Editing a nanobody against a bacterial DUF192 domain-containing protein

Target sequence: MVGTSGDYLVAFNRSRQREIAAKVLKAEDYQSRSQGLLGKGAMDPQEGLWIIPCPMIHTFFMKFAIDVLFLNRDLKVVRVMENLRPWRLSPWVFKAHSVLELAAGTVGGLTCVGDQIEIR

Starting nanobody: QVKLEESGGGLVQAGGSLRLSCAASGRTISGYTMGWFRQTPGKERELVAAILGVFGPTHYADSVKGRFTISRDNAKSTVYLQMNSLKPEDTAVYYCAAYSMHDGKQYWGPGTQVTVSS

The predicted pose of the binder on its target:
């Protein structure tokens, strides 16, 4: 929990019965949401950053590509972006309430729009 | 709290151009991501274009790339959408939108109708 706790959350795809990432941090205050993944040199396959509230992201000044799940308030996937490269502005996904940023390749075509996610 | 109002909509022939404007009041638009969405009856509202700051970066829907340009003038608290080479498929209600990272909220204008005749 960025800014308050160091405990990791686990992101799980309930629709597919698959773990997505086991080292997920939550960014919900302004500082952590603004920081995002800036300053990070790489992202391990089990790492994730859950940014809430958030309907869009950018990758300016990042050093690696990421996979992104856009989630509504019920944590249902409303948009998937795989391999979002540095120096891009994502679409504005107005139905999204949060995003889950993951190491590139983590989605792997296995999590789809409409899937139910759990982050605990 | 920002209030948004669109103008510049109307009827135009295919191949023509229109410029939409979105006036913001209550607050300056500096610090907001600004965008345009559109909606046709029976369909969900879709993103047309977004702009983070005065000089970009921008994002465009694939269907409008190369034809539409979003811009903003923070001093006038106004966002524009220049629409060129219009097609009947561009017919929709166009909505101005603002997003604030600070409060996490999205704000919407009431929309303006654009109708492109063949």
């Amino acid at each position: 929990m960025v800014g308050t706790s160091g405990d990791y959350l686990v992101a799980f795809n309930r629709s597919r019965q698959r773990e997505i990432a086991a080292k997920v941090l939550k960014a919900e205050d302004y500082q952590s949401r603004s920081q995002g993944l800036l300053g990070k040199g790489a992202m391990d396959p089990q790492e994730g950053l859950w940014i809430i509230p958030c309907p869009m992201i950018h990758t300016f000044f990042m050093k690696f590509a990421i996979d992104v799940l856009f989630l509504n308030r019920d944590l249902k996937v409303v948009r998937v972006m795989e391999n979002l490269r540095p120096w891009r502005l994502s679409p504005w996904v107005f139905k999204a309430h949060s995003v889950l940023e993951l190491a590139a390749g983590t989605v792997g075509g296995l999590t789809c729009v409409g899937d139910q996610i759990e982050i605990r | 709290q920002v209030k948004l109002e669109e103008s510049g909509g109307g009827l135009v022939q295919a191949g023509g151009s229109l410029r939409l404007s979105c006036a913001a009041s209550g607050r300056t638009i500096s610090g907001y991501t600004m965008g345009w969405f559109r909606q046709t009856p029976g369909k969900e509202r879709e993103l047309v274009a977004a702009i983070l700051g005065v000089f970009g970066p921008t994002h465009y829907a694939d269907s409008v790339k190369g034809r539409f340009t979003i811009s903003r003038d923070n001093a006038k608290s106004t966002v524009y959408l220049q629409m060129n080479s219009l097609k009947p498929e561009d017919t929709a209600v166009y909505y101005c939108a603002a997003y604030s990272m600070h409060d996490g909220k999205q704000y919407w204008g009431p929309g303006t109708q654009v109708t492109v005749s063949s």

The site combines the target's helical Tyr30, Arg33 and Ser34 with loop residues, including Pro55, Met56, Phe60 and the stretch from Leu89 to Ala96. Numbering is sequential along each chain, not an antibody scheme, and edits are always to the binder. All structures and binding effects here are computed, not measured in a laboratory. Each variant is built on, and compared with, the best design so far.

Q: Thr33 in CDR1 lies against target Met56 and Trp92, Thr58 in CDR2 grazes target Leu89, and Met101 in CDR3 meets target Tyr30 and Arg33. How do Thr33Ile, Thr58Val and Met101Gln alter the interaction?

A: They greatly diminish it in the prediction. Ile33 and Val58 keep similar contacts, while Gln101 retains a backbone hydrogen bond to target Arg33 but loses methionine's packing, a plausible cost.

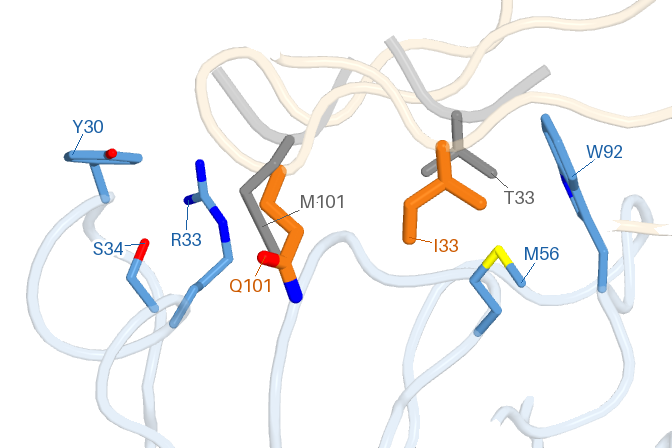
Met101Gln and Thr33Ile near target Tyr30, Arg33, Met56 and Trp92, with old side chains gray, new ones orange and target residues blue. In every panel, a dashed line is a polar contact in that particular model; the text counts only contacts that most of the models share.

Q: Pro57 in CDR2 rests on target Phe60 and Leu89. In CDR3, His102 touches target Tyr30, and Gln106 contacts target Pro55 and hydrogen-bonds to Trp92 and the Phe94 backbone. Would Pro57Ile, His102Arg and Gln106Glu be a step backward?

A: Yes, predicted binding worsens sharply. No reliable pose emerges, so the cause is uncertain, though glutamate lacks glutamine's ability to donate hydrogen bonds.

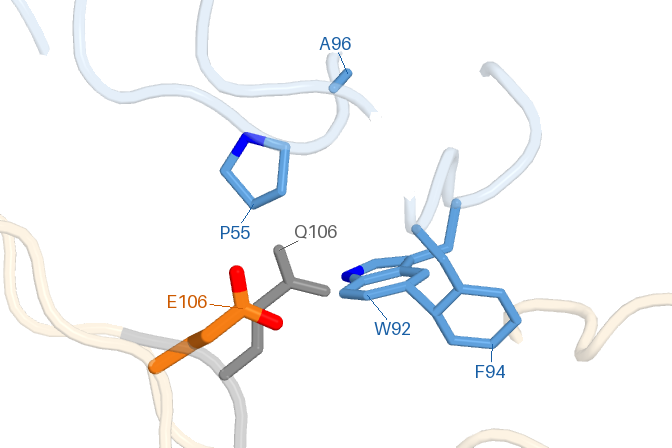
Gln106Glu beside target Pro55, Trp92 and Phe94.

Q: Leu52 in CDR2 brushes target His58 and Leu89, and Tyr99 in CDR3 presses on target Pro55 and Trp92. Do Leu52Asp and Tyr99Asp strengthen the hold?

A: No, modelled binding gets much weaker, with no dependable pose. Both edits bring charge toward nonpolar surface, which is probably costly.

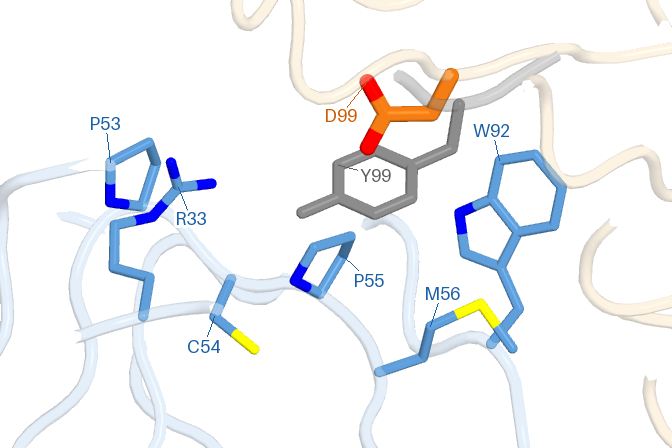
Tyr99Asp, overlaid on the earlier pose, near target Pro55 and Trp92.

Q: Near Leu52, His59 contacts target Leu89, Ser90 and Pro91, hydrogen-bonding to the Leu89 backbone. Ala97 in CDR3 sits against target Trp92. Would Leu52Glu, His59Trp and Ala97Lys be a gain or a loss?

A: A large predicted loss, leaving the pose unresolved. Lysine may be too long and charged to replace a methyl group against tryptophan.

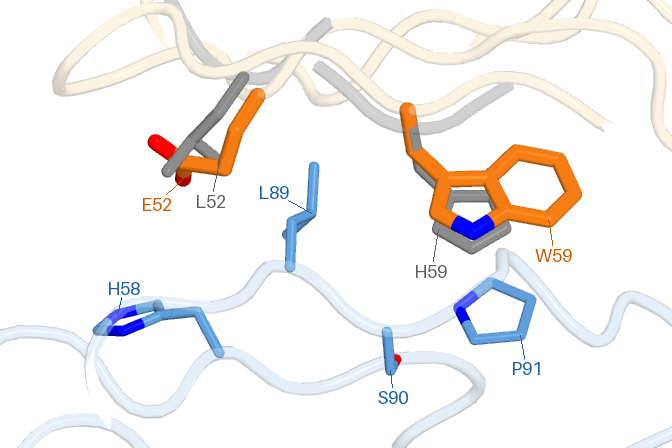
His59Trp and Leu52Glu, overlaid on the earlier pose, near target His58, Leu89 and Pro91.

Q: At those same CDR2 positions along target Leu89, how do Leu52Val and His59Trp alter the interaction?

A: They enhance it in the model, making this the best design so far. Val52 packs against target Met56 and Leu89, and Trp59 covers Leu89 and Pro91. Nonpolar contact seems to outweigh losing histidine's hydrogen bond and binder Thr33's contact with target Met56. Trp59 alone evidently does not explain the previous loss.

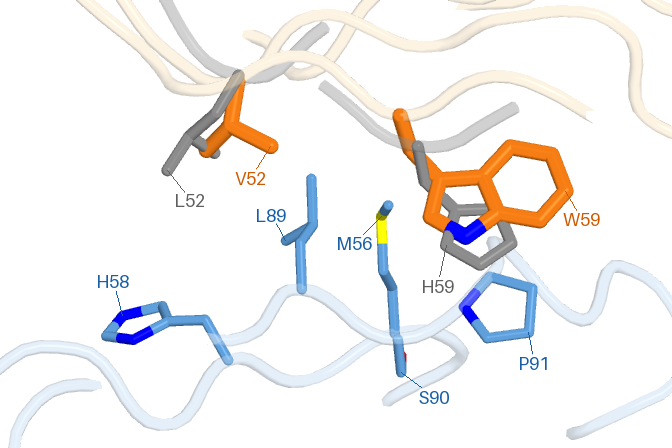
His59Trp and Leu52Val beside target Met56, Leu89 and Pro91.

Q: In CDR3, Ala97 meets target Trp92, Ala98 skims it, and Gly104 lightly touches target Arg33 and Pro53. Would Ala97Gly, Ala98Val and Gly104Asp be a step backward?

A: Yes, a long one computationally, with no trustworthy pose. Removing the methyl at 97 or changing the loop's shape could be responsible.

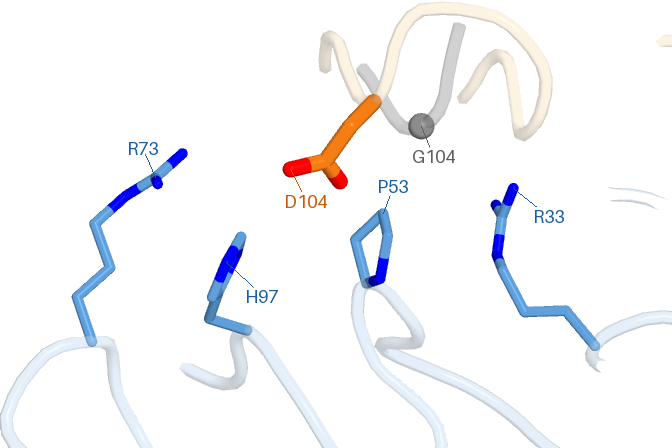
Gly104Asp near target Arg33, Pro53 and Arg73.

Q: Pro57 contacts target Phe60 and Leu89, while Ala98 hardly reaches target Trp92. Do Pro57Arg and Ala98Thr strengthen the hold?

A: No, predicted binding is far weaker. Thr98 remains peripheral, and Arg57 keeps target Phe60 but loses Leu89. Proline's compact, rigid ring may suit this spot better.

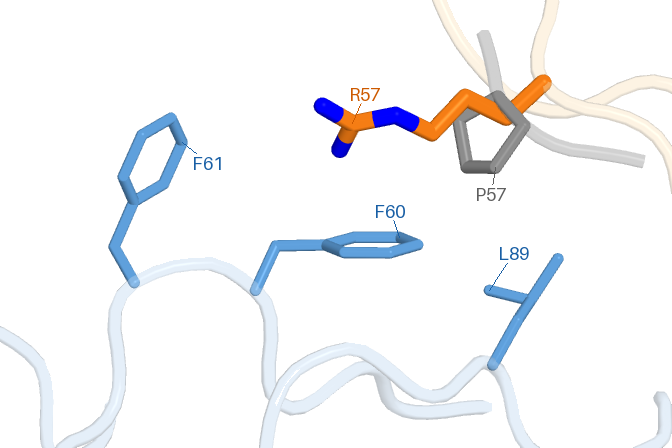
Pro57Arg beside target Phe60 and Leu89.

Q: In CDR1, Thr33 rests on target Trp92 and Gly35 grazes it, while Val52 meets target Met56 and Leu89. Would Thr33Asp, Gly35Asn and Val52Ala be a gain or a loss?

A: A heavy loss in the model, which finds no convincing pose. Polar groups near the tryptophan and a smaller residue at 52 could each contribute.

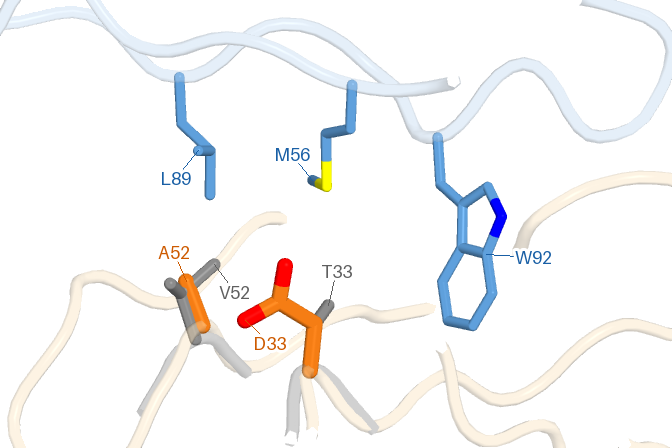
Val52Ala and Thr33Asp, overlaid on the earlier pose, near target Met56, Leu89 and Trp92.

Q: Gly35 and Gly104 only brush the target, at Trp92 and at Arg33 and Pro53 respectively. How do Gly35Pro and Gly104Asp alter the interaction?

A: The computed interaction is greatly diminished and the pose uncertain. Such slight contacts explain little, but either glycine may permit a backbone shape the binder needs.

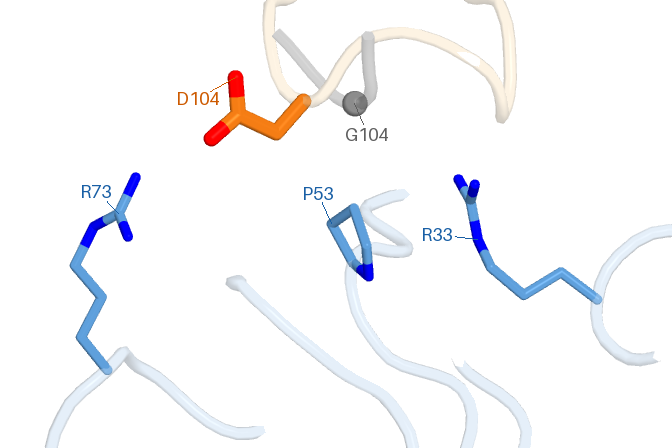
Gly104Asp near target Arg33, Pro53 and Arg73.

Q: Val52 contacts target Met56 and Leu89, Thr58 skims Leu89, and Trp59 covers Leu89 and Pro91. Would Val52Tyr, Thr58Val and Trp59Leu be a step backward?

A: No, a predicted step forward, and all three edits join the best design so far. Tyr52 keeps valine's contacts and adds a hydrogen bond to the target's Ser90 backbone. Leu59 touches only target Leu89, Val58 makes no lasting contact, and binder Thr33 and Tyr99 now reach target Met56. The new bond and added packing plausibly help, though no edit is isolated.

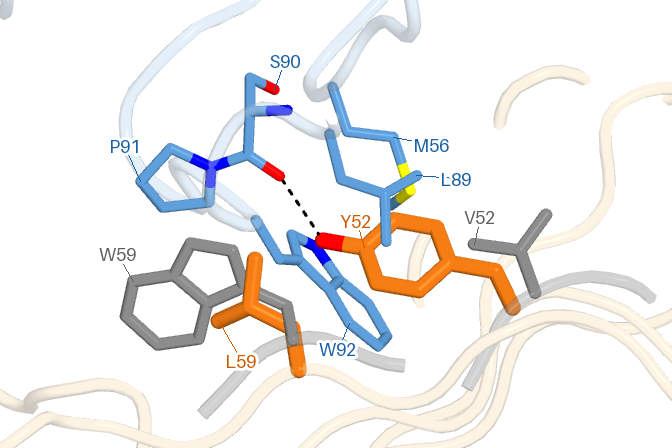
Val52Tyr and Trp59Leu beside target Met56, Leu89, Ser90 and Pro91.

Q: Thr33 and Ala97 adjoin target Trp92, and Tyr52 engages target Met56, Leu89 and Ser90. Do Thr33Tyr, Tyr52Asp and Ala97Leu strengthen the hold?

A: No, expected binding drops steeply, without a credible pose. Larger residues may crowd the tryptophan, while aspartate gives up tyrosine's packing surface.

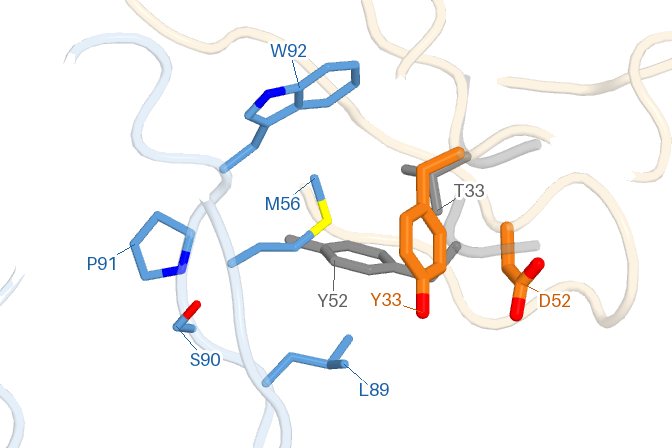
Tyr52Asp and Thr33Tyr, overlaid on the earlier pose, near target Met56, Ser90 and Trp92.

Q: Gly104 grazes target Arg33 and Pro53, and Gln106 engages target Pro55, Trp92 and Phe94. Would Gly104Ser and Gln106Glu be a gain or a loss?

A: A large computed loss. Ser104 gains a hydrogen bond to target Arg33, but Glu106 keeps only Trp92, and binder Phe37 loses target Phe94. Glutamate cannot donate to a backbone carbonyl, which may explain the vanished bond to Phe94.

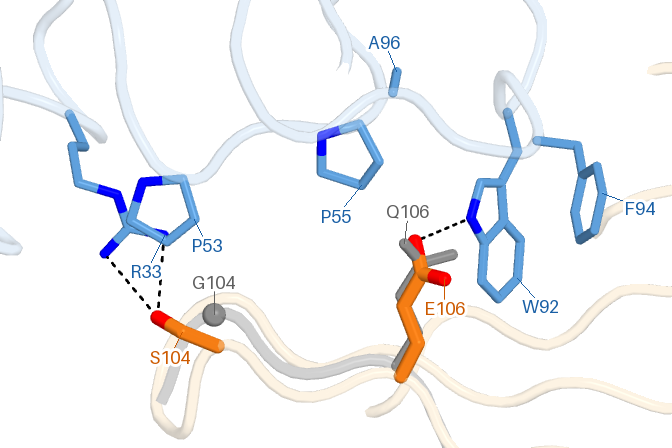
Gln106Glu and Gly104Ser near target Arg33, Pro55, Trp92 and Phe94.

Q: Tyr52 spans target Met56, Leu89 and Ser90, Ala97 meets target Trp92, and His102 now just brushes target Tyr30. How do Tyr52Ser, Ala97Leu and His102Ile alter the interaction?

A: The predicted interaction falls sharply, and no pose is reliable. Serine keeps a hydroxyl but probably lacks the reach, and Leu97 may again crowd the tryptophan.

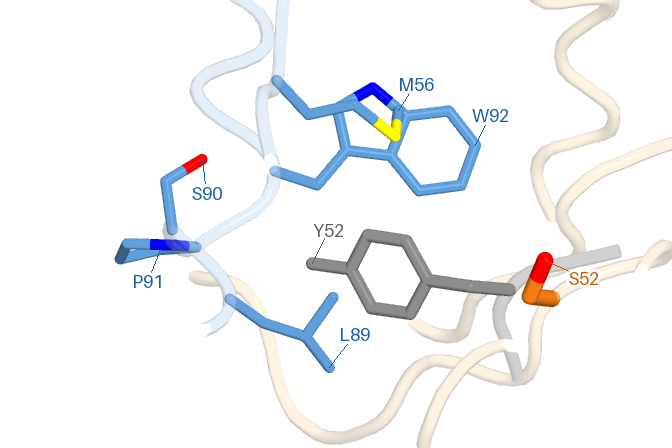
Tyr52Ser, overlaid on the earlier pose, near target Met56, Leu89 and Ser90.

Q: Ala98 skims target Trp92. Tyr99 lies against target Pro55, Met56 and Trp92 and now hydrogen-bonds to target Arg33. Would Ala98Met and Tyr99Leu be a step backward?

A: Yes, modelled binding worsens greatly. Met98 stays marginal. Leu99 keeps the packing but not the hydrogen bond, and binder Met101 stops packing against target Tyr30 and Arg33, suggesting that tyrosine helps position CDR3.

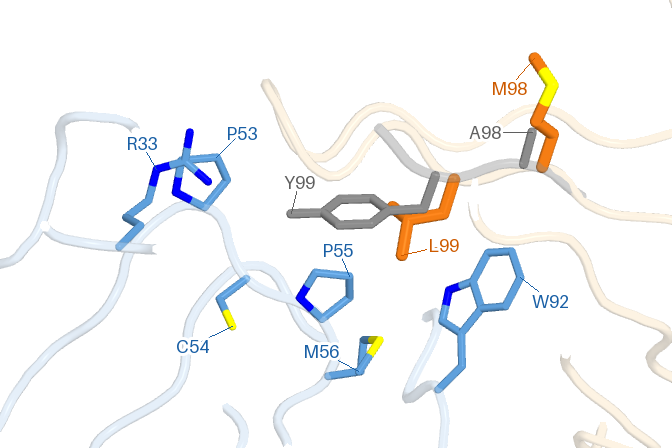
Tyr99Leu and Ala98Met near target Arg33, Pro55, Met56 and Trp92.

Q: Thr33 and Tyr99 both contact target Met56 and Trp92, while Gly104 grazes target Arg33 and Pro53. Do Thr33Asn, Tyr99His and Gly104Val strengthen the hold?

A: No, it is predicted to be much weaker. Val104 reaches target Pro53, but Asn33 loses Trp92, and His99 loses Met56 and the Arg33 bond. Binder Gln106 also stops packing on target Trp92, so poorer coverage of that ring may matter.

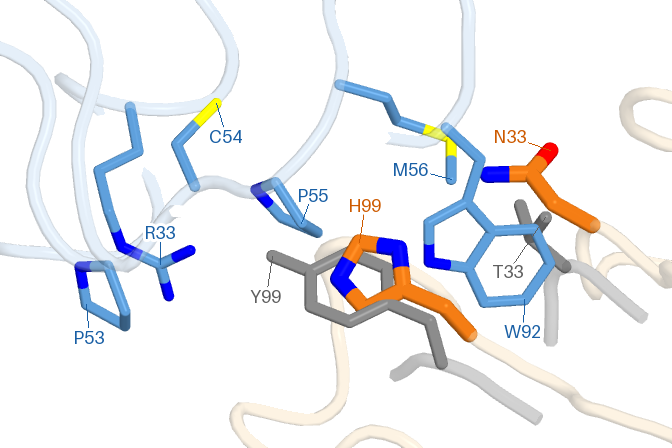
Tyr99His and Thr33Asn near target Arg33, Met56 and Trp92.

Q: Met34 in CDR1 and Ala98 scarcely touch target Trp92, and His102 brushes target Tyr30. Would Met34Leu, Ala98Met and His102Leu be a gain or a loss?

A: A loss in the prediction, though a milder one. Leu102 packs against target Tyr30 and the others remain peripheral, so the contacts do not explain it.

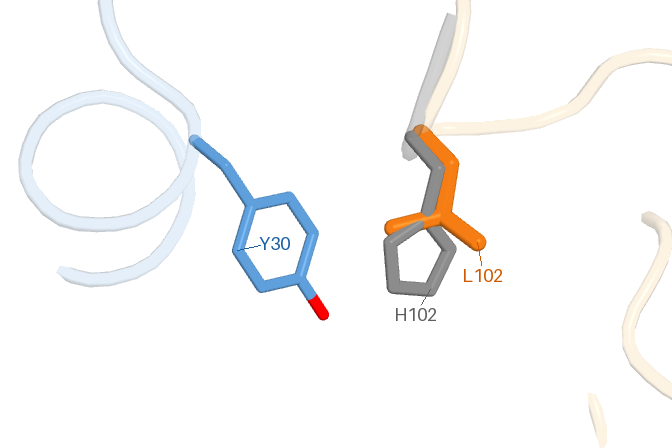
His102Leu beside target Tyr30.

Q: Tyr99 bonds to target Arg33 and meets Pro55, Met56 and Trp92, while Met101 lies along target Tyr30, Arg33 and Ser34. How do Tyr99Trp and Met101Tyr alter the interaction?

A: The modelled interaction is diminished. Tyr101 preserves methionine's contacts, and Trp99 packs as before but lacks the bond to target Arg33, a possible reason.

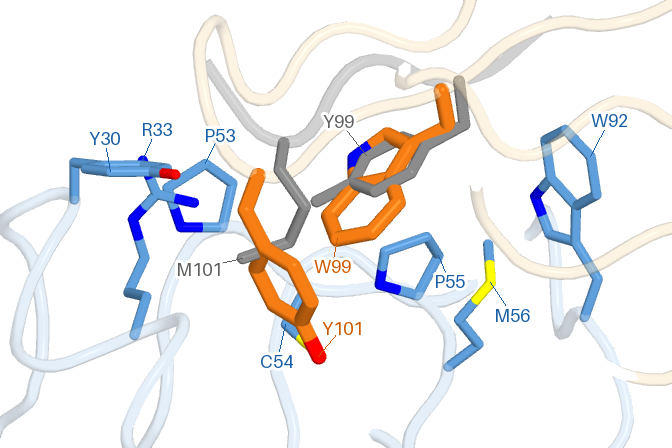
Tyr99Trp and Met101Tyr near target Tyr30, Arg33, Pro55 and Trp92.

Q: Pro57 rests on target Phe60 and Leu89, Ala98 skims target Trp92, and Tyr99 bridges target Arg33, Pro55, Met56 and Trp92. Would Pro57Tyr, Ala98Tyr and Tyr99Gly be a step backward?

A: Yes, predicted binding worsens severely, with no settled pose. Glycine removes a central ring, which tyrosines elsewhere probably cannot replace.

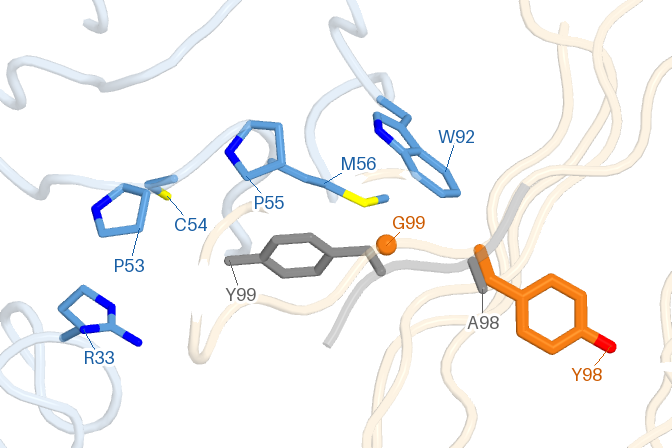
Tyr99Gly and Ala98Tyr, overlaid on the earlier pose, near target Arg33, Pro55 and Trp92.

The best design overall carries Leu52Tyr, Thr58Val and His59Leu relative to the start. It is predicted to bind better, with a confidently modelled interface.

Final sequence: QVKLEESGGGLVQAGGSLRLSCAASGRTISGYTMGWFRQTPGKERELVAAIYGVFGPVLYADSVKGRFTISRDNAKSTVYLQMNSLKPEDTAVYYCAAYSMHDGKQYWGPGTQVTVSS

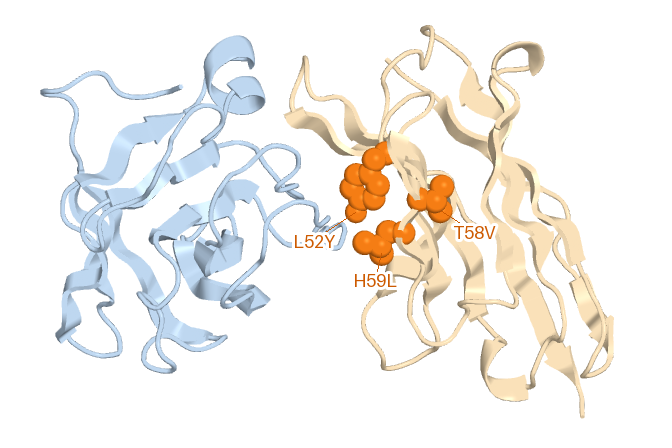
The final complex, with the target pale blue, the binder pale orange and side chains that differ from the start as orange spheres.

Q: What does this target want from a binder?

A: The predictions favor close, largely nonpolar packing around target Trp92 and Phe94. Binder Thr33 and Ala97 supply small side chains there, while framework Phe37, Arg45, Leu47 and Trp108 add surface and Glu44 forms a salt bridge with target Lys95. These framework positions are untested.

In CDR3, the models favor Tyr99 for packing plus a bond to target Arg33, Met101 along the target's helix, and a neutral amide at 106. In CDR2, they favor Pro57, a hydrophobic residue at 59, and tyrosine at 52, which covers target Met56 and Leu89 while bonding to the Ser90 backbone.

They argue against acidic residues at 52, 99 or 106, very small ones at 52, bulk at 97, and replacing Gly35, Ala98 or Gly104. Because every variant combines edits, these preferences remain inferences.